# Fitting a nanobody to a charged helical surface of FliT

The site on the flagellar protein FliT from Priestia posed a mixed chemical problem. Its helices and an adjoining loop displayed hydrophobic side chains among lysines, arginines and a glutamate, so a binder had to cover nonpolar surface while accommodating charges that are costly to remove from water.

Target sequence: MNAVKEAYKLTLKLQQELSQKEHDRDKHIQNIEQLLNDRDIAIKLIKPPFLAEEKELGREMVKLNDSIDEKLREIRFNISKDIKALKNRERGQNRYVNPYGIESHDGTFYDKRK

Starting nanobody: QVQLVESGGGLVQAGGSLRLSCVVSGSISSNYLMGWYRQAPGKQRELVAAILGPWLTAYVDSVKGRFTISKDNAKKTVYLQMNSLKPEDTADYFCNLDEDGGNGDEVWGQGTQVTVSS

In silico complex, binder last:
């Protein structure tokens, strides 16, 4: 198995998942998290030397990842907004601690530092 | 027209650390692949670490966990942090830039010597 090709394939699947209409947000986030984890594993297996094709796939992955990062930031923002709305309703009814947050999953969403 | 200048090599005891720097000068037209190669006497030059974009990195097994490649786009500089150095890491280290649009546009630095004494 070629790790560069696998990472590229997972990058395409991630882009595809992020482009789909959200019907079940918990399932959607779960799929995104699984794809990110699988891609991270594949990337960690990438080793030199590289063929010309592998260099081209790497360049494509970096380009695709710019739009992926944008969409991930949007999802994080929307989740944070929904958590805030839930907390506001809870002050009028019940106490509720924030049990879920996409930002609590270290390394689940790519950022430039990881 | 693009030039690469390496620095940071030297003599260090086994278990020590060094940080190599590679400064890129000139015009660069795209997102480039940067790498650190090394060449020990009588051996072929080998790519030991590579970085593409801000995050996509790769290492050979012999340096994984000990070496870290990184870059600072504002300074046009690529670094190789080398920790837990071994005598086997003794080599000339060369920075390479592959600014590929299919043209084979590779640029090499002059190299910097790393010597690890036991």
């Amino acid at each position: 198995m070629n790790a560069v090709k696998e990472a590229y394939k997972l990058t395409l699947k991630l882009q595809q998942e992020l482009s789909q209409k959200e019907h079940d947000r918990d399932k959607h986030i779960q799929n995104i998290e699984q794809l990110l984890n699988d891609r991270d594993i594949a990337i960690k297996l990438i080793k030199p030397p590289f063929l010309a094709e592998e260099k081209e796939l790497g360049r494509e992955m970096v380009k695709l990842n710019d739009s992926i990062d944008e969409k991930l930031r949007e999802i994080r923002f929307n989740i944070s907004k929904d958590i805030k709305a839930l907390k506001n309703r809870e002050r009028g009814q019940n106490r509720y601690v924030n049990p879920y947050g996409i930002e609590s999953h270290d390394g689940t969403f790519y950022d430039k530092r990881k | 027209q693009v030039q690469l200048v390496e620095s940071g090599g030297g003599l260090v005891q086994a278990g020590g650390s060094l940080r190599l720097s590679c400064v890129v000068s000139g015009s660069i037209s795209s997102n480039y692949l940067m790498g650190w190669y090394r060449q020990a006497p009588g051996k072929q030059r080998e790519l030991v670490a590579a970085i593409l974009g801000p995050w996509l990195t790769a290492y050979v097994d012999s340096v994984k966990g000990r070496f870290t490649i990184s870059k600072d786009n504002a300074k046009k500089t690529v670094y190789l942090q080398m920790n837990s150095l071994k005598p086997e890491d003794t080599a000339d280290y060369f920075c390479n830039l592959d600014e590929d649009g299919g043209n084979g546009d590779e640029v090499w630095g002059q190299g910097t010597q790393v010597t690890v004494s036991s």

All structures and outcomes described here were computed, and none was measured in an assay. Residues are numbered sequentially along each chain, without an antibody numbering scheme. Each design was made from, and compared with, the current lead, initially the starting nanobody.

## 1. Thr57 to Pro and Tyr59 to Phe

With Thr57 to Pro and Tyr59 to Phe introduced in CDR2, the predicted verdict was severe impairment. Thr57 had only grazed target Ile43, and Tyr59 target Ile46, Lys47 and Pro48, yet no reliable pose remained. Proline may have distorted the backbone, but the swaps were not separated.

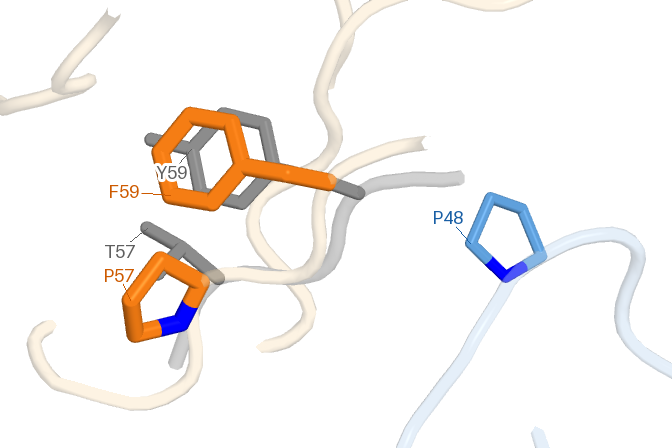
Thr57 to Pro and Tyr59 to Phe are shown with target Pro48, with old side chains gray, new ones orange and target residues blue. Dashes in these pictures mark polar contacts in a single prediction; the discussion ignores those that don't recur across predictions.

## 2. Asp98 to Ser and Glu106 to Leu

Given Asp98 to Ser and Glu106 to Leu in CDR3, the design was expected to fall short of the current lead. Asp98 had formed salt bridges with target Lys55 and Arg59, while Glu106 had brushed that lysine. The nanobody moved to a different pose, with Ser98 skimming target Leu86 and Leu106 skimming target Lys87 and Glu90. Losing the acids plausibly released it from the basic patch.

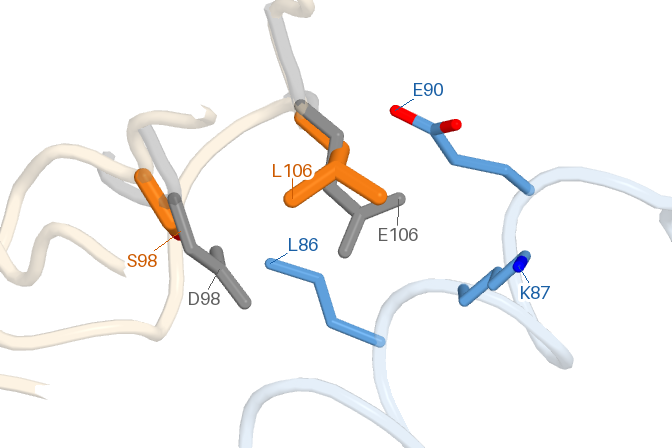
Asp98 to Ser and Glu106 to Leu are shown with target Leu86, Lys87 and Glu90, the old binder laid onto the new pose.

## 3. Asp98 to His

A single swap was made, Asp98 to His, and the computed outcome was a steep decline. The nanobody could no longer be placed with confidence. Histidine, being mostly neutral, probably could not replace the salt bridges to target Lys55 and Arg59.

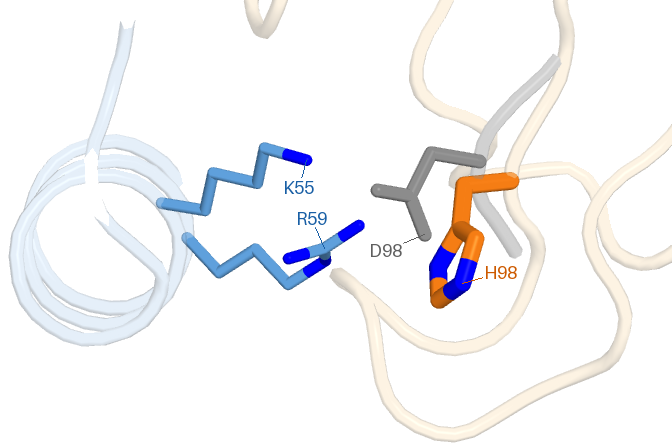
Asp98 to His is laid onto the earlier pose beside target Lys55 and Arg59.

## 4. Leu52 to Ala

The Leu52 to Ala swap in CDR2 badly compromised predicted affinity. Leucine had rested against target Gly58, Arg59 and Val62, and without it no dependable pose emerged. A glycine leaves a shallow hollow on a helix, which alanine was probably too short to fill.

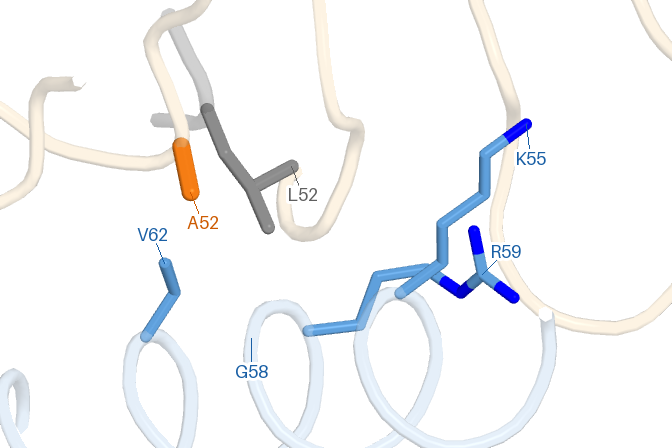
Leu52 to Ala is shown with target Lys55, Gly58, Arg59 and Val62.

## 5. Leu52 to Lys

With Leu52 to Lys, modelled engagement of the target waned sharply, leaving no credible pose. Lysine had the length that alanine lacked, but presumably brought an unwelcome positive charge into a nonpolar contact beside target Arg59.

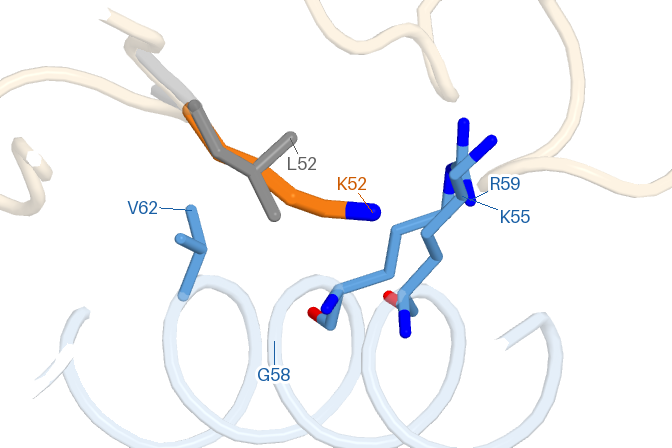
Leu52 to Lys is laid onto the earlier pose beside target Lys55, Gly58, Arg59 and Val62.

## 6. Leu52 to Gln and Thr57 to Trp

Engineering in Leu52 to Gln and Thr57 to Trp gave a predicted partner that was far looser, with no settled pose. A polar amide may have suited the surface around target Gly58 and Val62 poorly, although the bulky tryptophan could also have contributed.

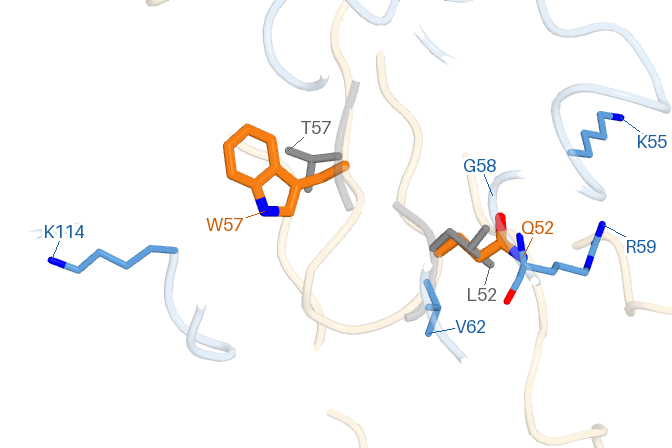
Leu52 to Gln and Thr57 to Trp are laid onto the earlier pose with target Lys55, Gly58, Arg59, Val62 and Lys114.

## 7. Asp98 to Gly

When Asp98 to Gly was introduced, the computed verdict was severe impairment, and the placement became uncertain. Glycine offered no charge to target Lys55 and Arg59. Its flexibility may also have unsettled the backbone hydrogen bond to that arginine.

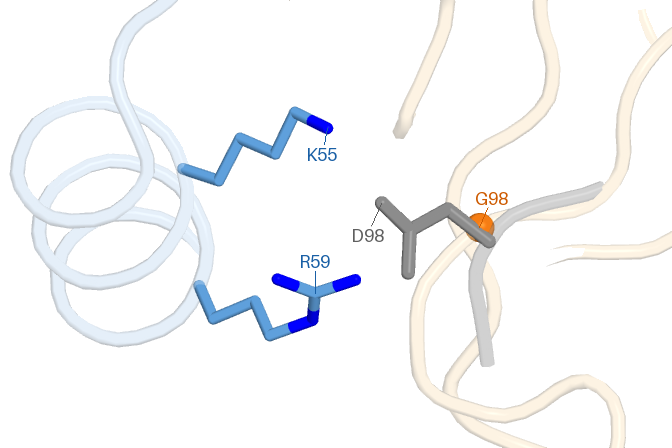
Asp98 to Gly is laid onto the earlier pose beside target Lys55 and Arg59.

## 8. Gly53 to Lys

Given Gly53 to Lys in CDR2, the design was expected to fall far short of the current lead. Glycine had made only glancing contact with target Val62, and the variant had no trustworthy pose. A long, charged side chain probably fitted poorly so near a hydrophobic surface.

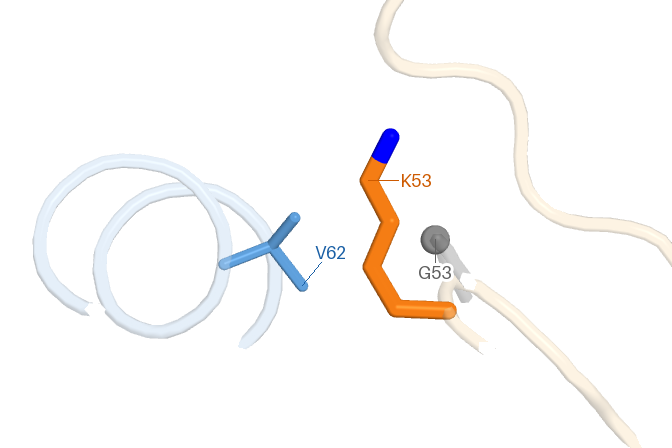
Gly53 to Lys is laid onto the earlier pose beside target Val62.

## 9. Asp98 to Trp

The binder received Asp98 to Trp, and predicted binding declined steeply, without a reliable pose. An aromatic ring apparently could not substitute for charge pairing with target Lys55 and Arg59. Small and large replacements had both fared badly, pointing to the missing carboxylate as the shared cause.

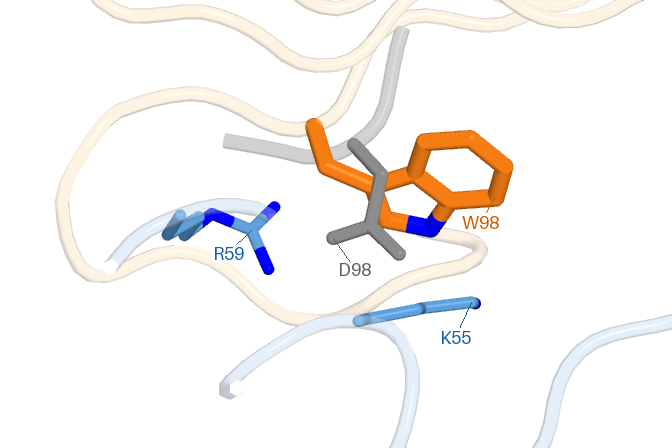
Asp98 to Trp is laid onto the earlier pose beside target Lys55 and Arg59.

## 10. Asp100 to Ala and Glu106 to Gln

The CDR3 swaps Asp100 to Ala and Glu106 to Gln boosted predicted affinity. Asp100 had formed a salt bridge with target Arg59, but also lay near the like charge of target Glu56. Ala100 still leaned on the arginine, while Gln106, like the glutamate before it, only brushed target Lys55. Relief of repulsion may have outweighed the lost bridge, though neither swap was tested alone. Both were carried forward.

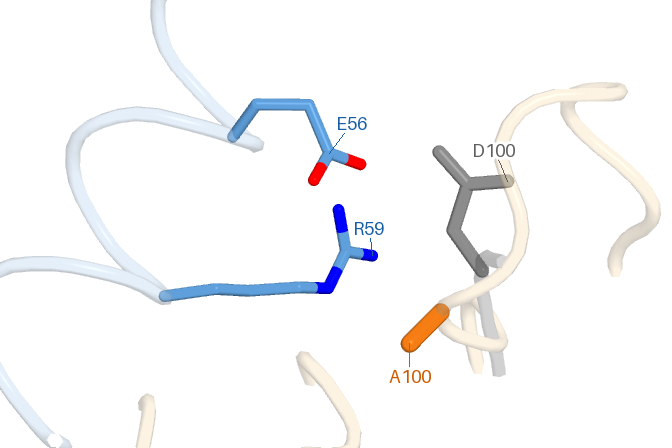
Asp100 to Ala is shown with target Glu56 and Arg59.

## 11. Asp105 to Arg

With Asp105 to Arg in CDR3, modelled engagement waned relative to the current lead. Neither residue touched the target consistently, and binder Asn31 even gained a backbone hydrogen bond to target Arg59. The contacts did not explain the decline.

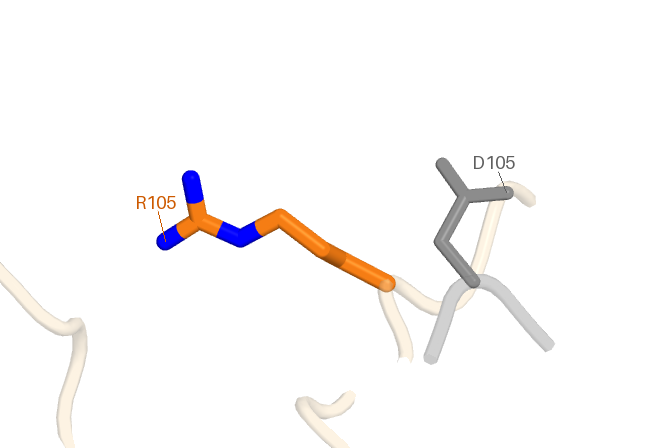
Asp105 to Arg is shown with no target residue close enough to draw.

## 12. Gly53 to Ala

Engineering in Gly53 to Ala was predicted to give the target a tighter partner. Alanine itself still only grazed target Val62, but its neighbours shifted: binder Trp55 and Leu56 gained contact with target Met61, while binder Leu52 and Leu56 lost their packing against target Val62. A methyl group may have adjusted the loop in a space too confined for lysine. The swap joined the current lead.

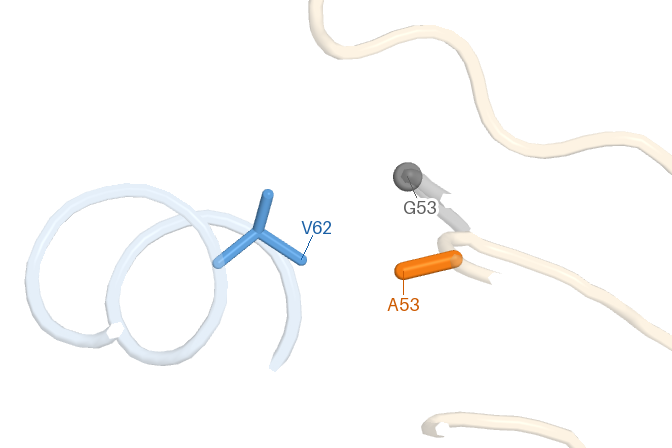
Gly53 to Ala is shown with target Val62.

## 13. Asn31 to Leu

When Asn31 to Leu was introduced in CDR1, the predicted verdict was essentially no change. Asparagine had lain against target Arg59 and made a backbone hydrogen bond to it, whereas leucine met target Val62 and Lys63. The trade appeared roughly even, and Asn31 was retained.

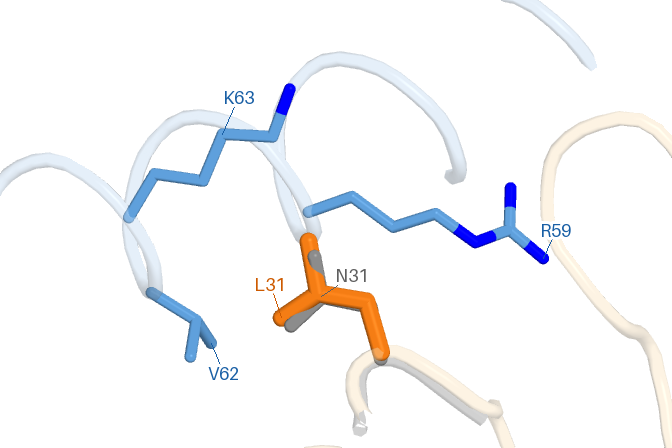
Asn31 to Leu is shown with target Arg59, Val62 and Lys63.

## 14. Tyr59 to Trp

Given Tyr59 to Trp, the design was expected to bind less well than the current lead. The larger ring kept faint contact with target Lys47 and Pro48 but not Ile46, and binder Lys64 lost its hydrogen bond to the backbone of target Lys44. The added bulk may have displaced this edge of the interface.

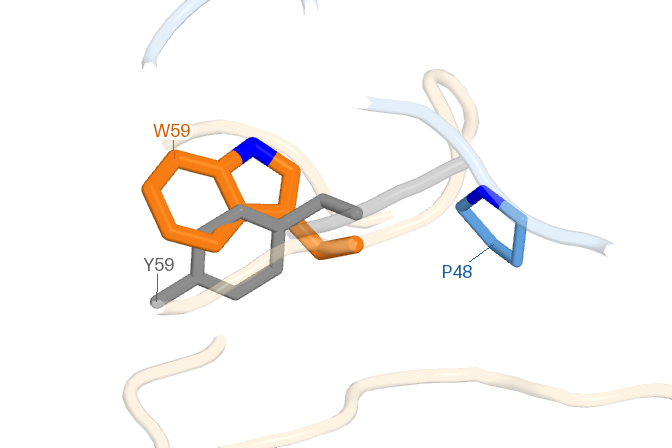
Tyr59 to Trp is shown with target Pro48.

## 15. Glu99 to Pro

CDR3 received Glu99 to Pro, and computed binding stayed about the same. Glutamate had scarcely reached target Arg59, whereas proline made a backbone hydrogen bond to it. Binder Gly101 gained another to target Glu56, but binder Ala100 lost its packing against the arginine. These effects seemingly cancelled, and the swap was not kept.

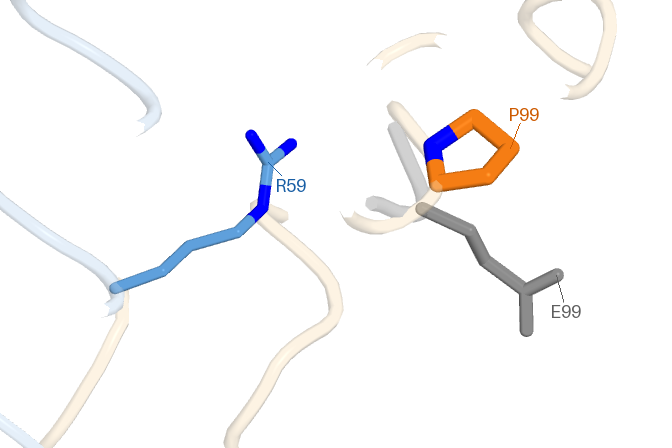
Glu99 to Pro is shown with target Arg59.

## 16. Leu52 to Ile and Tyr59 to Trp

Together, Leu52 to Ile and Tyr59 to Trp greatly compromised predicted affinity. Isoleucine kept contact with target Arg59 but exchanged target Gly58 for Val62, and Trp59 only skimmed target Pro48. Binder Val60 lost its packing against that proline, and binder Lys64 again lost its hydrogen bond. The decline exceeded that for Tyr59 to Trp alone, suggesting that isoleucine's different branching added to the damage.

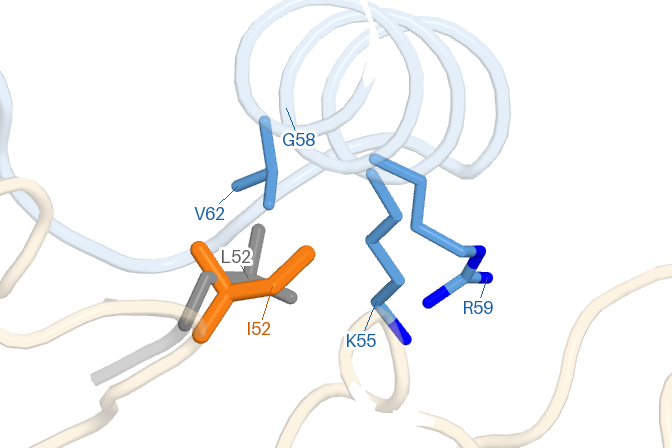
Leu52 to Ile is shown with target Lys55, Gly58, Arg59 and Val62.

## What the predictions favored

Design 12 was the best overall, carrying Gly53 to Ala, Asp100 to Ala and Glu106 to Gln. Its interface was confidently modelled, and its predicted binding was far better than that of the starting nanobody.

Final sequence: QVQLVESGGGLVQAGGSLRLSCVVSGSISSNYLMGWYRQAPGKQRELVAAILAPWLTAYVDSVKGRFTISKDNAKKTVYLQMNSLKPEDTADYFCNLDEAGGNGDQVWGQGTQVTVSS

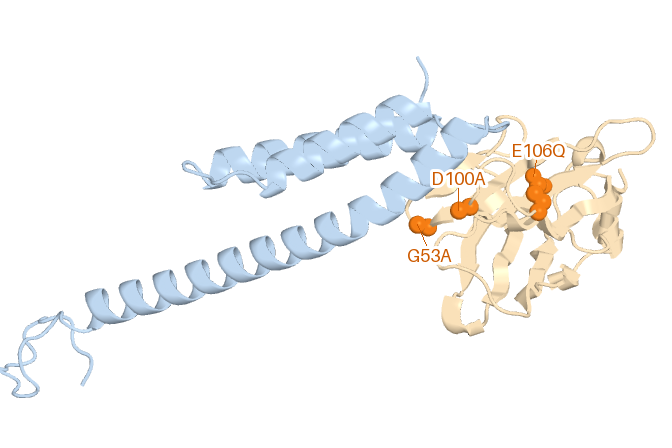
The final complex is shown with the target pale blue, the binder pale orange and the side chains that differ from the start as orange spheres.

The predictions favored two anchors on the binder: an aspartate at position 98, pairing with target Lys55 and Arg59, and a leucine at position 52, lying over target Gly58 and Arg59. They also favored alanine at position 53 and, as a pair, neutral residues at positions 100 and 106.

Positions that were never varied completed the modelled interface. Binder Trp55 and Leu56 covered the patch around target Ile43 and Met61, binder Leu33 met target Lys55, and binder Leu47, Ala58 and Val60 lined the target loop bearing Ile46, Pro48 and Phe50. Binder Asp61 paired with target Lys47, and binder Lys64 bonded to the backbone of target Lys44.

The predictions argued against removing the binder's acid at position 98, shortening or reshaping its leucine at 52, placing positive charge at 52, 53 or 105, and enlarging its Tyr59 to tryptophan.